# A nanobody against TsaE

The target is the tRNA threonylcarbamoyladenosine biosynthesis protein TsaE from Abyssicoccus albus.

Target sequence: MILSRICTIDEVDQVIKDFLPYIKEGTLIQLTGDLGSGKTYFVQRLAKFLNINGPIKSPTFTIVKSYPFKLNDFQGVLHHMDAYRLEDSDDFALFEDVFNNENGISIVEWPIFVKDEIDQSSLSTIHVKINYTDDMDERQYIIE

Starting nanobody, numbered sequentially: EVQLVESGGGLVQAGGSLRLSCVASGITLINRPLAWYRQPPGNERDWVATIALERTKYADSVKGRFTVSRDNAKNTLYLQMNSLEPEDTATYYCWDDYDNIWGQGTLVTVSS

All structures and binding effects here are computed, not measured.

## CDR3 and the neighboring loops

Y98H+D99V comes out behind the starting baseline in the prediction. In CDR3, Y98 lies against target T32, G33 and K129 and hydrogen-bonds to N131, while D99 forms a salt bridge with K129. Valine cannot keep that charge pair, and the mutant has no reliable placement.

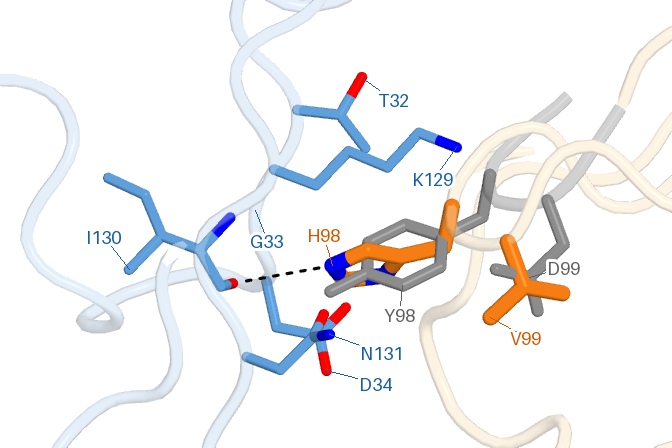
Y98H+D99V near target T32, K129 and N131, with old side chains gray, new ones orange and target residues blue. Here and below, any dashes link polar atoms that lie close in one sampled model; only those that persist from model to model count as bonds in the text.

L34F+W95E also falls behind in the prediction. Binder L34, in CDR1, only grazes target I112, whereas W95 covers I112 and K115. Glutamate may suit that nonpolar contact poorly, but the uncertain pose leaves the cause open.

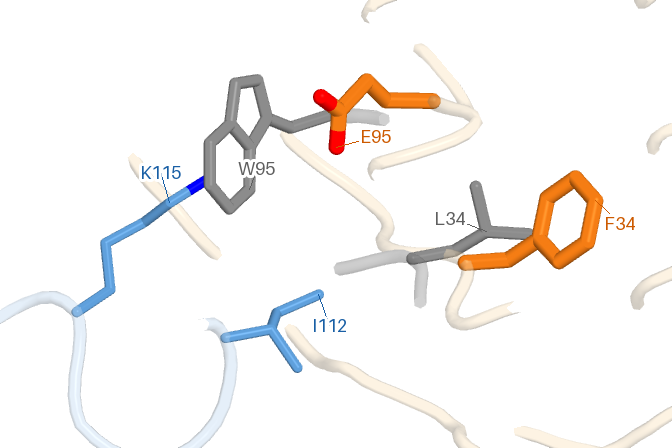
L34F+W95E near target I112 and K115.

The prediction puts P33F+D97I behind. Binder P33 rests on target W110 and I112, and D97 also meets I112. Both substitutions add nonpolar bulk beside I112, possibly too much, and no dependable binding mode emerges.

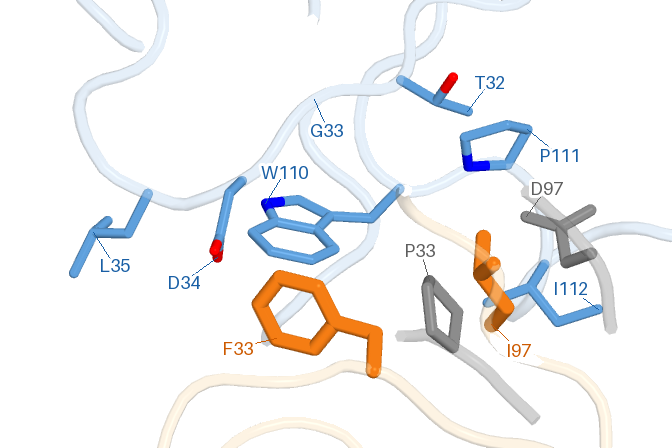
P33F+D97I near target W110, P111 and I112.

W95L+Y98F comes out about level in the prediction, so the baseline stays. L95 keeps target K115 but loses I112. F98 gives up the N131 hydrogen bond and the K129 contact, while binder D97 gains a salt bridge to K115 that may compensate.

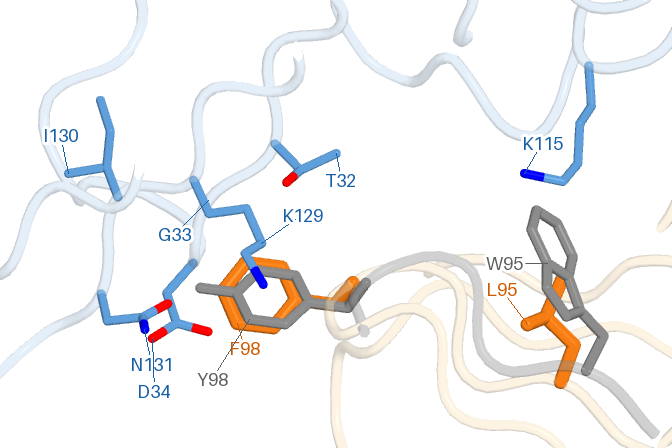
W95L+Y98F near target T32, K115, K129 and N131.

## CDR2 together with CDR3

A52V+Y98P lands behind in the prediction, with its position on the target unresolved. Binder A52 sits against target W110 and F113, where valine may lack room. Proline at 98 removes the tyrosine contacts and could also constrain CDR3.

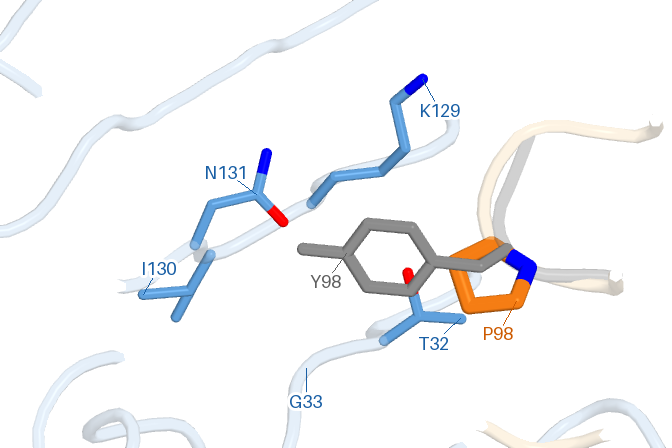
Y98P near target T32, G33, K129 and N131.

For K57I+D99W, the predicted result is again behind the baseline. Binder K57 pairs with target D88 and leans on F113, while D99 pairs with target K129. The mutant yields no trustworthy pose, plausibly because neither replacement can form a salt bridge.

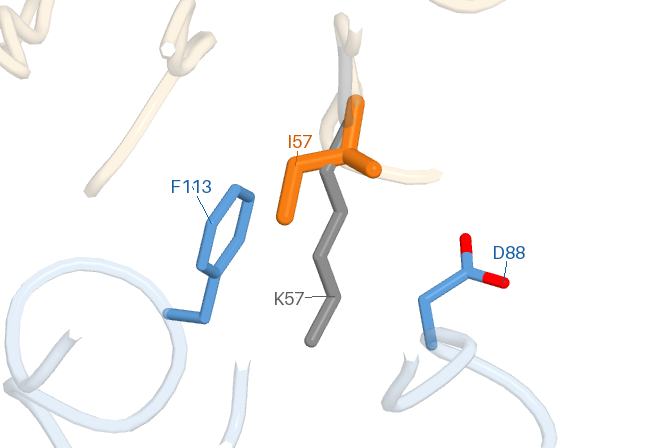
K57I near target D88 and F113.

R55L+Y98F comes out behind in the prediction and cannot be placed with confidence. Binder R55 hydrogen-bonds to the backbone of target Y84 and L86, contacts Y84 and F113, and pairs with E87. Leucine offers none of the polar interactions. Since Y98F is tolerated alongside W95L, R55L is the likelier cause.

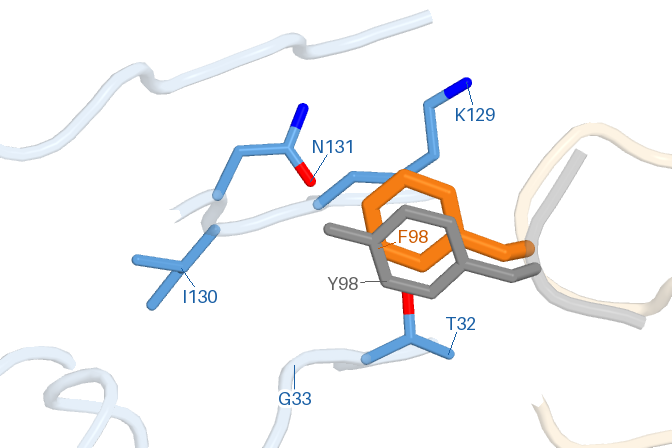
Y98F near target T32, G33, K129 and N131.

A52K+Y98V trails in the prediction too. Lysine brings length and charge to alanine's spot against target W110 and F113, and valine removes the ring and hydroxyl at binder position 98. Without a settled pose, crowding remains a guess.

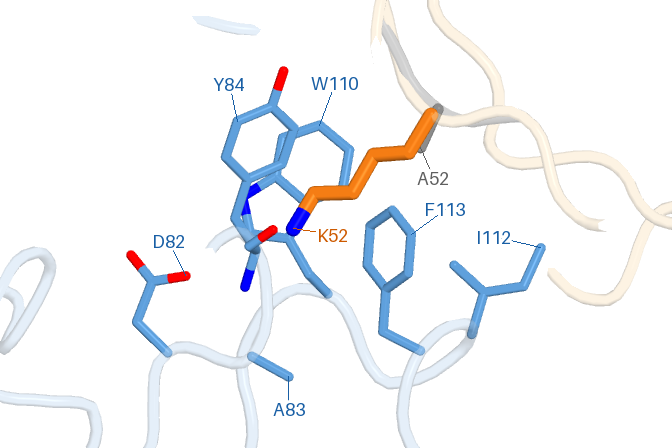
A52K, laid onto the earlier design's pose, near target Y84, W110 and F113.

## CDR1 and the CDR3 contacts around target T32

R32D+Y98N comes out ahead in the prediction and becomes the baseline. Binder position 32 has no steady target contact before or after. N98 trades the N131 hydrogen bond for bonds to target T32 and the G33 backbone, while still touching K129, so a small amide appears to suit this polar spot. Elsewhere, binder A35 reaches target I112, D97 bonds to the I112 backbone, and W102 meets K115. The substitutions' separate contributions are unknown.

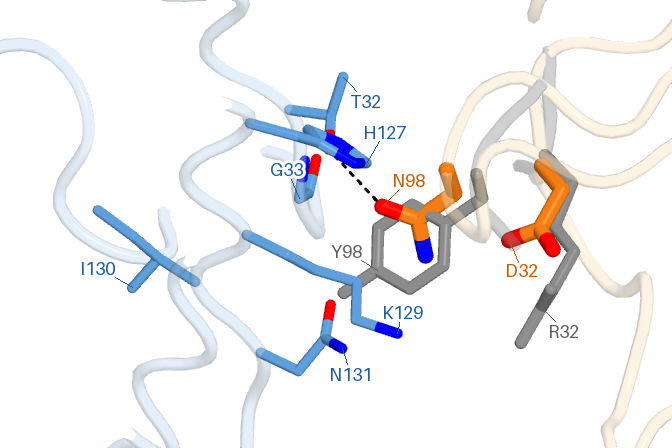
R32D+Y98N near target T32, G33 and K129.

P33G+N98D drops behind this new baseline in the prediction. Glycine only brushes target W110 and I112, and binder W95 loses I112. D98 still touches target T32 but loses asparagine's hydrogen bonds, perhaps because aspartate cannot donate one to a backbone carbonyl.

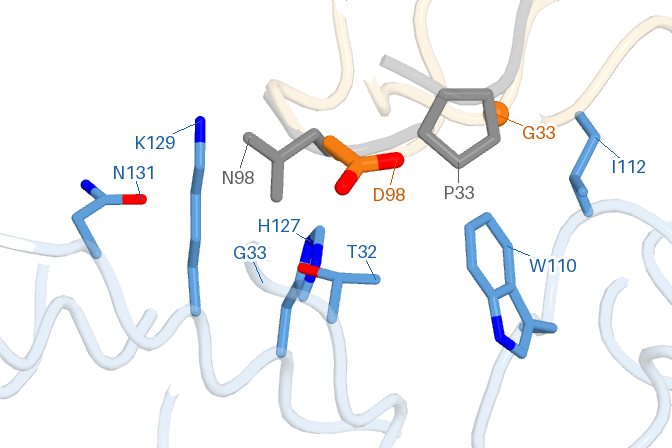
P33G+N98D near target T32, G33, W110 and I112.

D97F+N98W comes out far behind in the prediction. In the baseline, D97 contacts target P111 and I112 and bonds to the I112 backbone, while N98 bonds to target T32 and G33. The large rings may disrupt this polar arrangement, though the mutant's placement is too uncertain to tell.

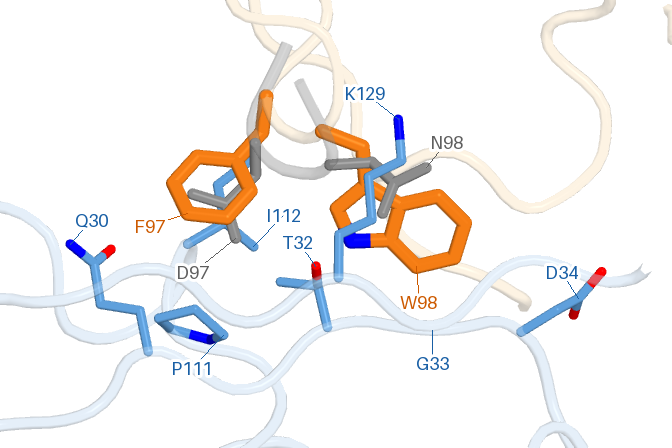
D97F+N98W near target T32, G33, P111 and I112.

With D97Y+N98W, the prediction is likewise far behind, and the pose again unresolved. A hydroxyl on the ring at binder position 97 brings no rescue. The shared N98W is a suspect, but so is placing an aromatic residue at 97 in these surroundings.

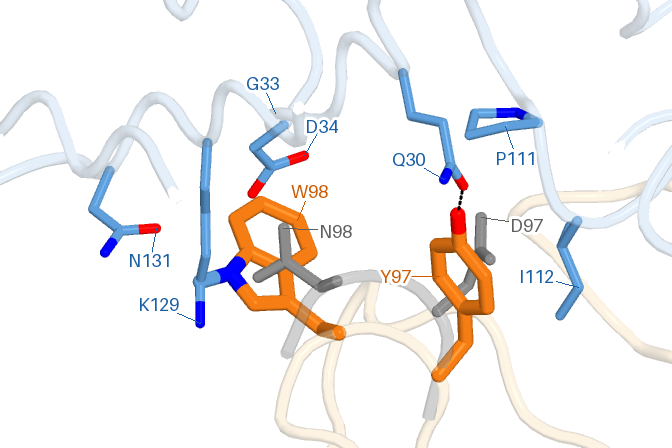
D97Y+N98W near target G33, P111, I112 and K129.

I30H+D99E moves ahead in the prediction and is carried forward. Neither residue at binder position 30 contacts the target steadily, and the longer E99 keeps aspartate's salt bridge to target K129. The contacts do not explain the gain.

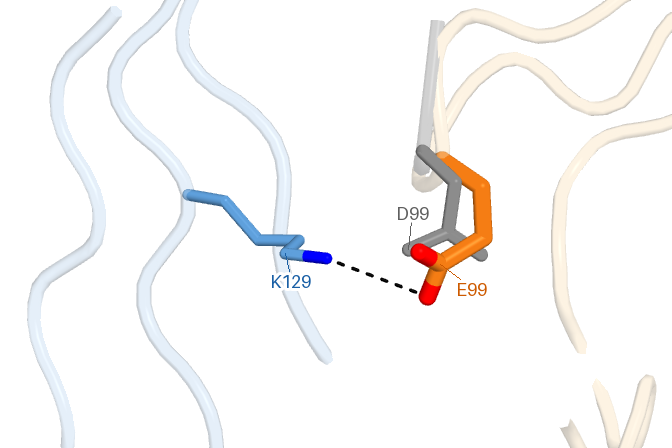
D99E beside target K129.

## Around target I112, F113 and H127

T50V+N100A finishes about even in the prediction and is not kept. In CDR2, valine meets target I112 and F113 just as the similarly shaped threonine does, suggesting that the hydroxyl is dispensable. In CDR3, A100 keeps only a trace of asparagine's contact with target H127.

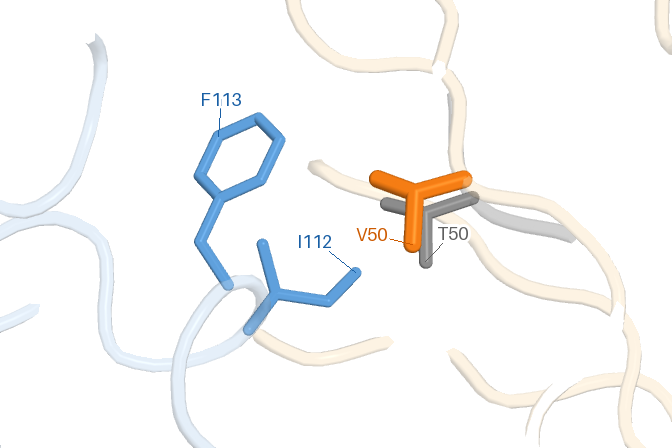
T50V beside target I112 and F113.

P33G+D97F comes out ahead in the prediction and becomes the baseline. F97 gives up the backbone hydrogen bond but spreads across target T32, P111, I112 and H127. Binder G33 loses target W110 and only skims I112. Binder N31 gains a hydrogen bond to target D34, and binder D32 reaches target T32. Meanwhile, binder A35 loses I112, and Y37 and W102 lose K115.

Each substitution has appeared in a mutant predicted to be worse, so context seems to matter. Glycine may make room for the ring or let CDR1 shift, and this time N98 is retained.

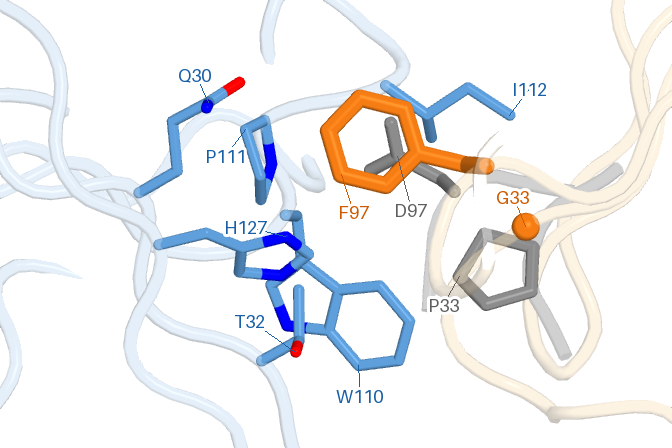
P33G+D97F near target T32, P111, I112 and H127.

K57N+F97M ends up far behind in the prediction. N57 reduces the salt bridge with target D88 to a hydrogen bond and leaves F113. The flexible M97 keeps target P111 and I112 but misses T32 and H127. Binder D32 shifts from target T32 to W110, L53 loses target L35, and E99 loses its K129 salt bridge. A new bond from binder R55 to the target A83 backbone apparently cannot offset this, and either substitution could be responsible.

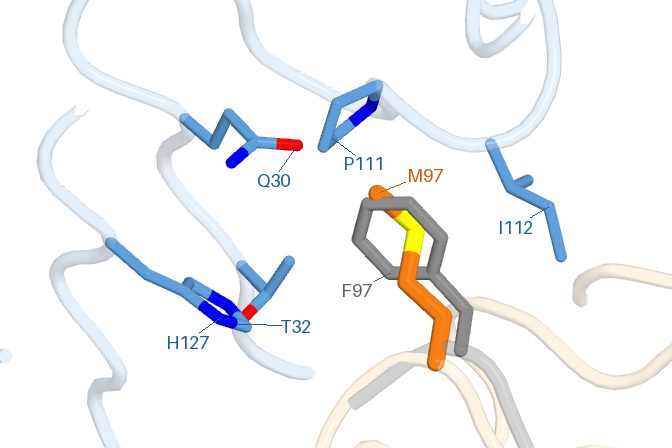
K57N+F97M, shown at position 97 near target T32, P111, I112 and H127.

## What the target wants

The best design carries I30H+R32D+P33G+D97F+Y98N+D99E. It comes out far ahead of the start in the prediction, with a confidently modelled interface.

Final sequence: EVQLVESGGGLVQAGGSLRLSCVASGITLHNDGLAWYRQPPGNERDWVATIALERTKYADSVKGRFTVSRDNAKNTLYLQMNSLEPEDTATYYCWDFNENIWGQGTLVTVSS

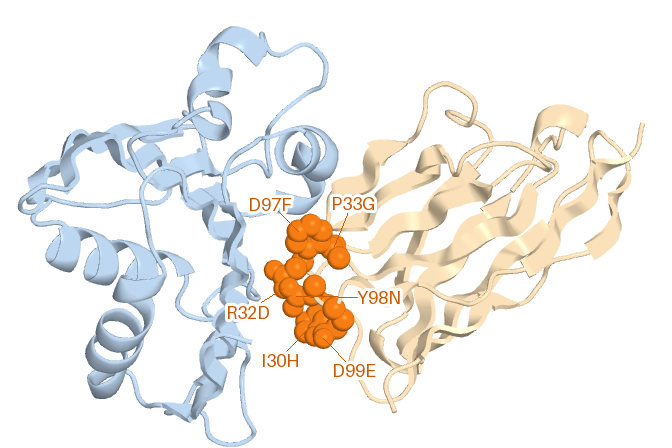
The final complex, with the target pale blue, the binder pale orange and side chains that differ from the start as orange spheres.

The predictions favor compact and nonpolar side chains over target W110, I112 and F113: threonine or valine at binder position 50, alanine at 52 and leucine at 53. W95 covers target I112 and K115, and phenylalanine at 97, accompanied by glycine at 33, extends the coverage to P111 and H127.

Around this patch, they favor matched polar partners. Binder R55 bonds to the backbone of target Y84 and L86, K57 pairs with target D88, and E99 pairs with target K129. A small amide at binder position 98 bonds to target T32 and H127 in the final model, while binder N31 and D32 bond to target D34 and the G33 backbone, respectively.

The predictions discourage enlarging binder position 52, removing the charge at 55, 57 or 99, placing an acid at 95, and putting large rings at both 97 and 98. Because every mutant combines substitutions, these preferences are inferences that may depend on the neighboring residues.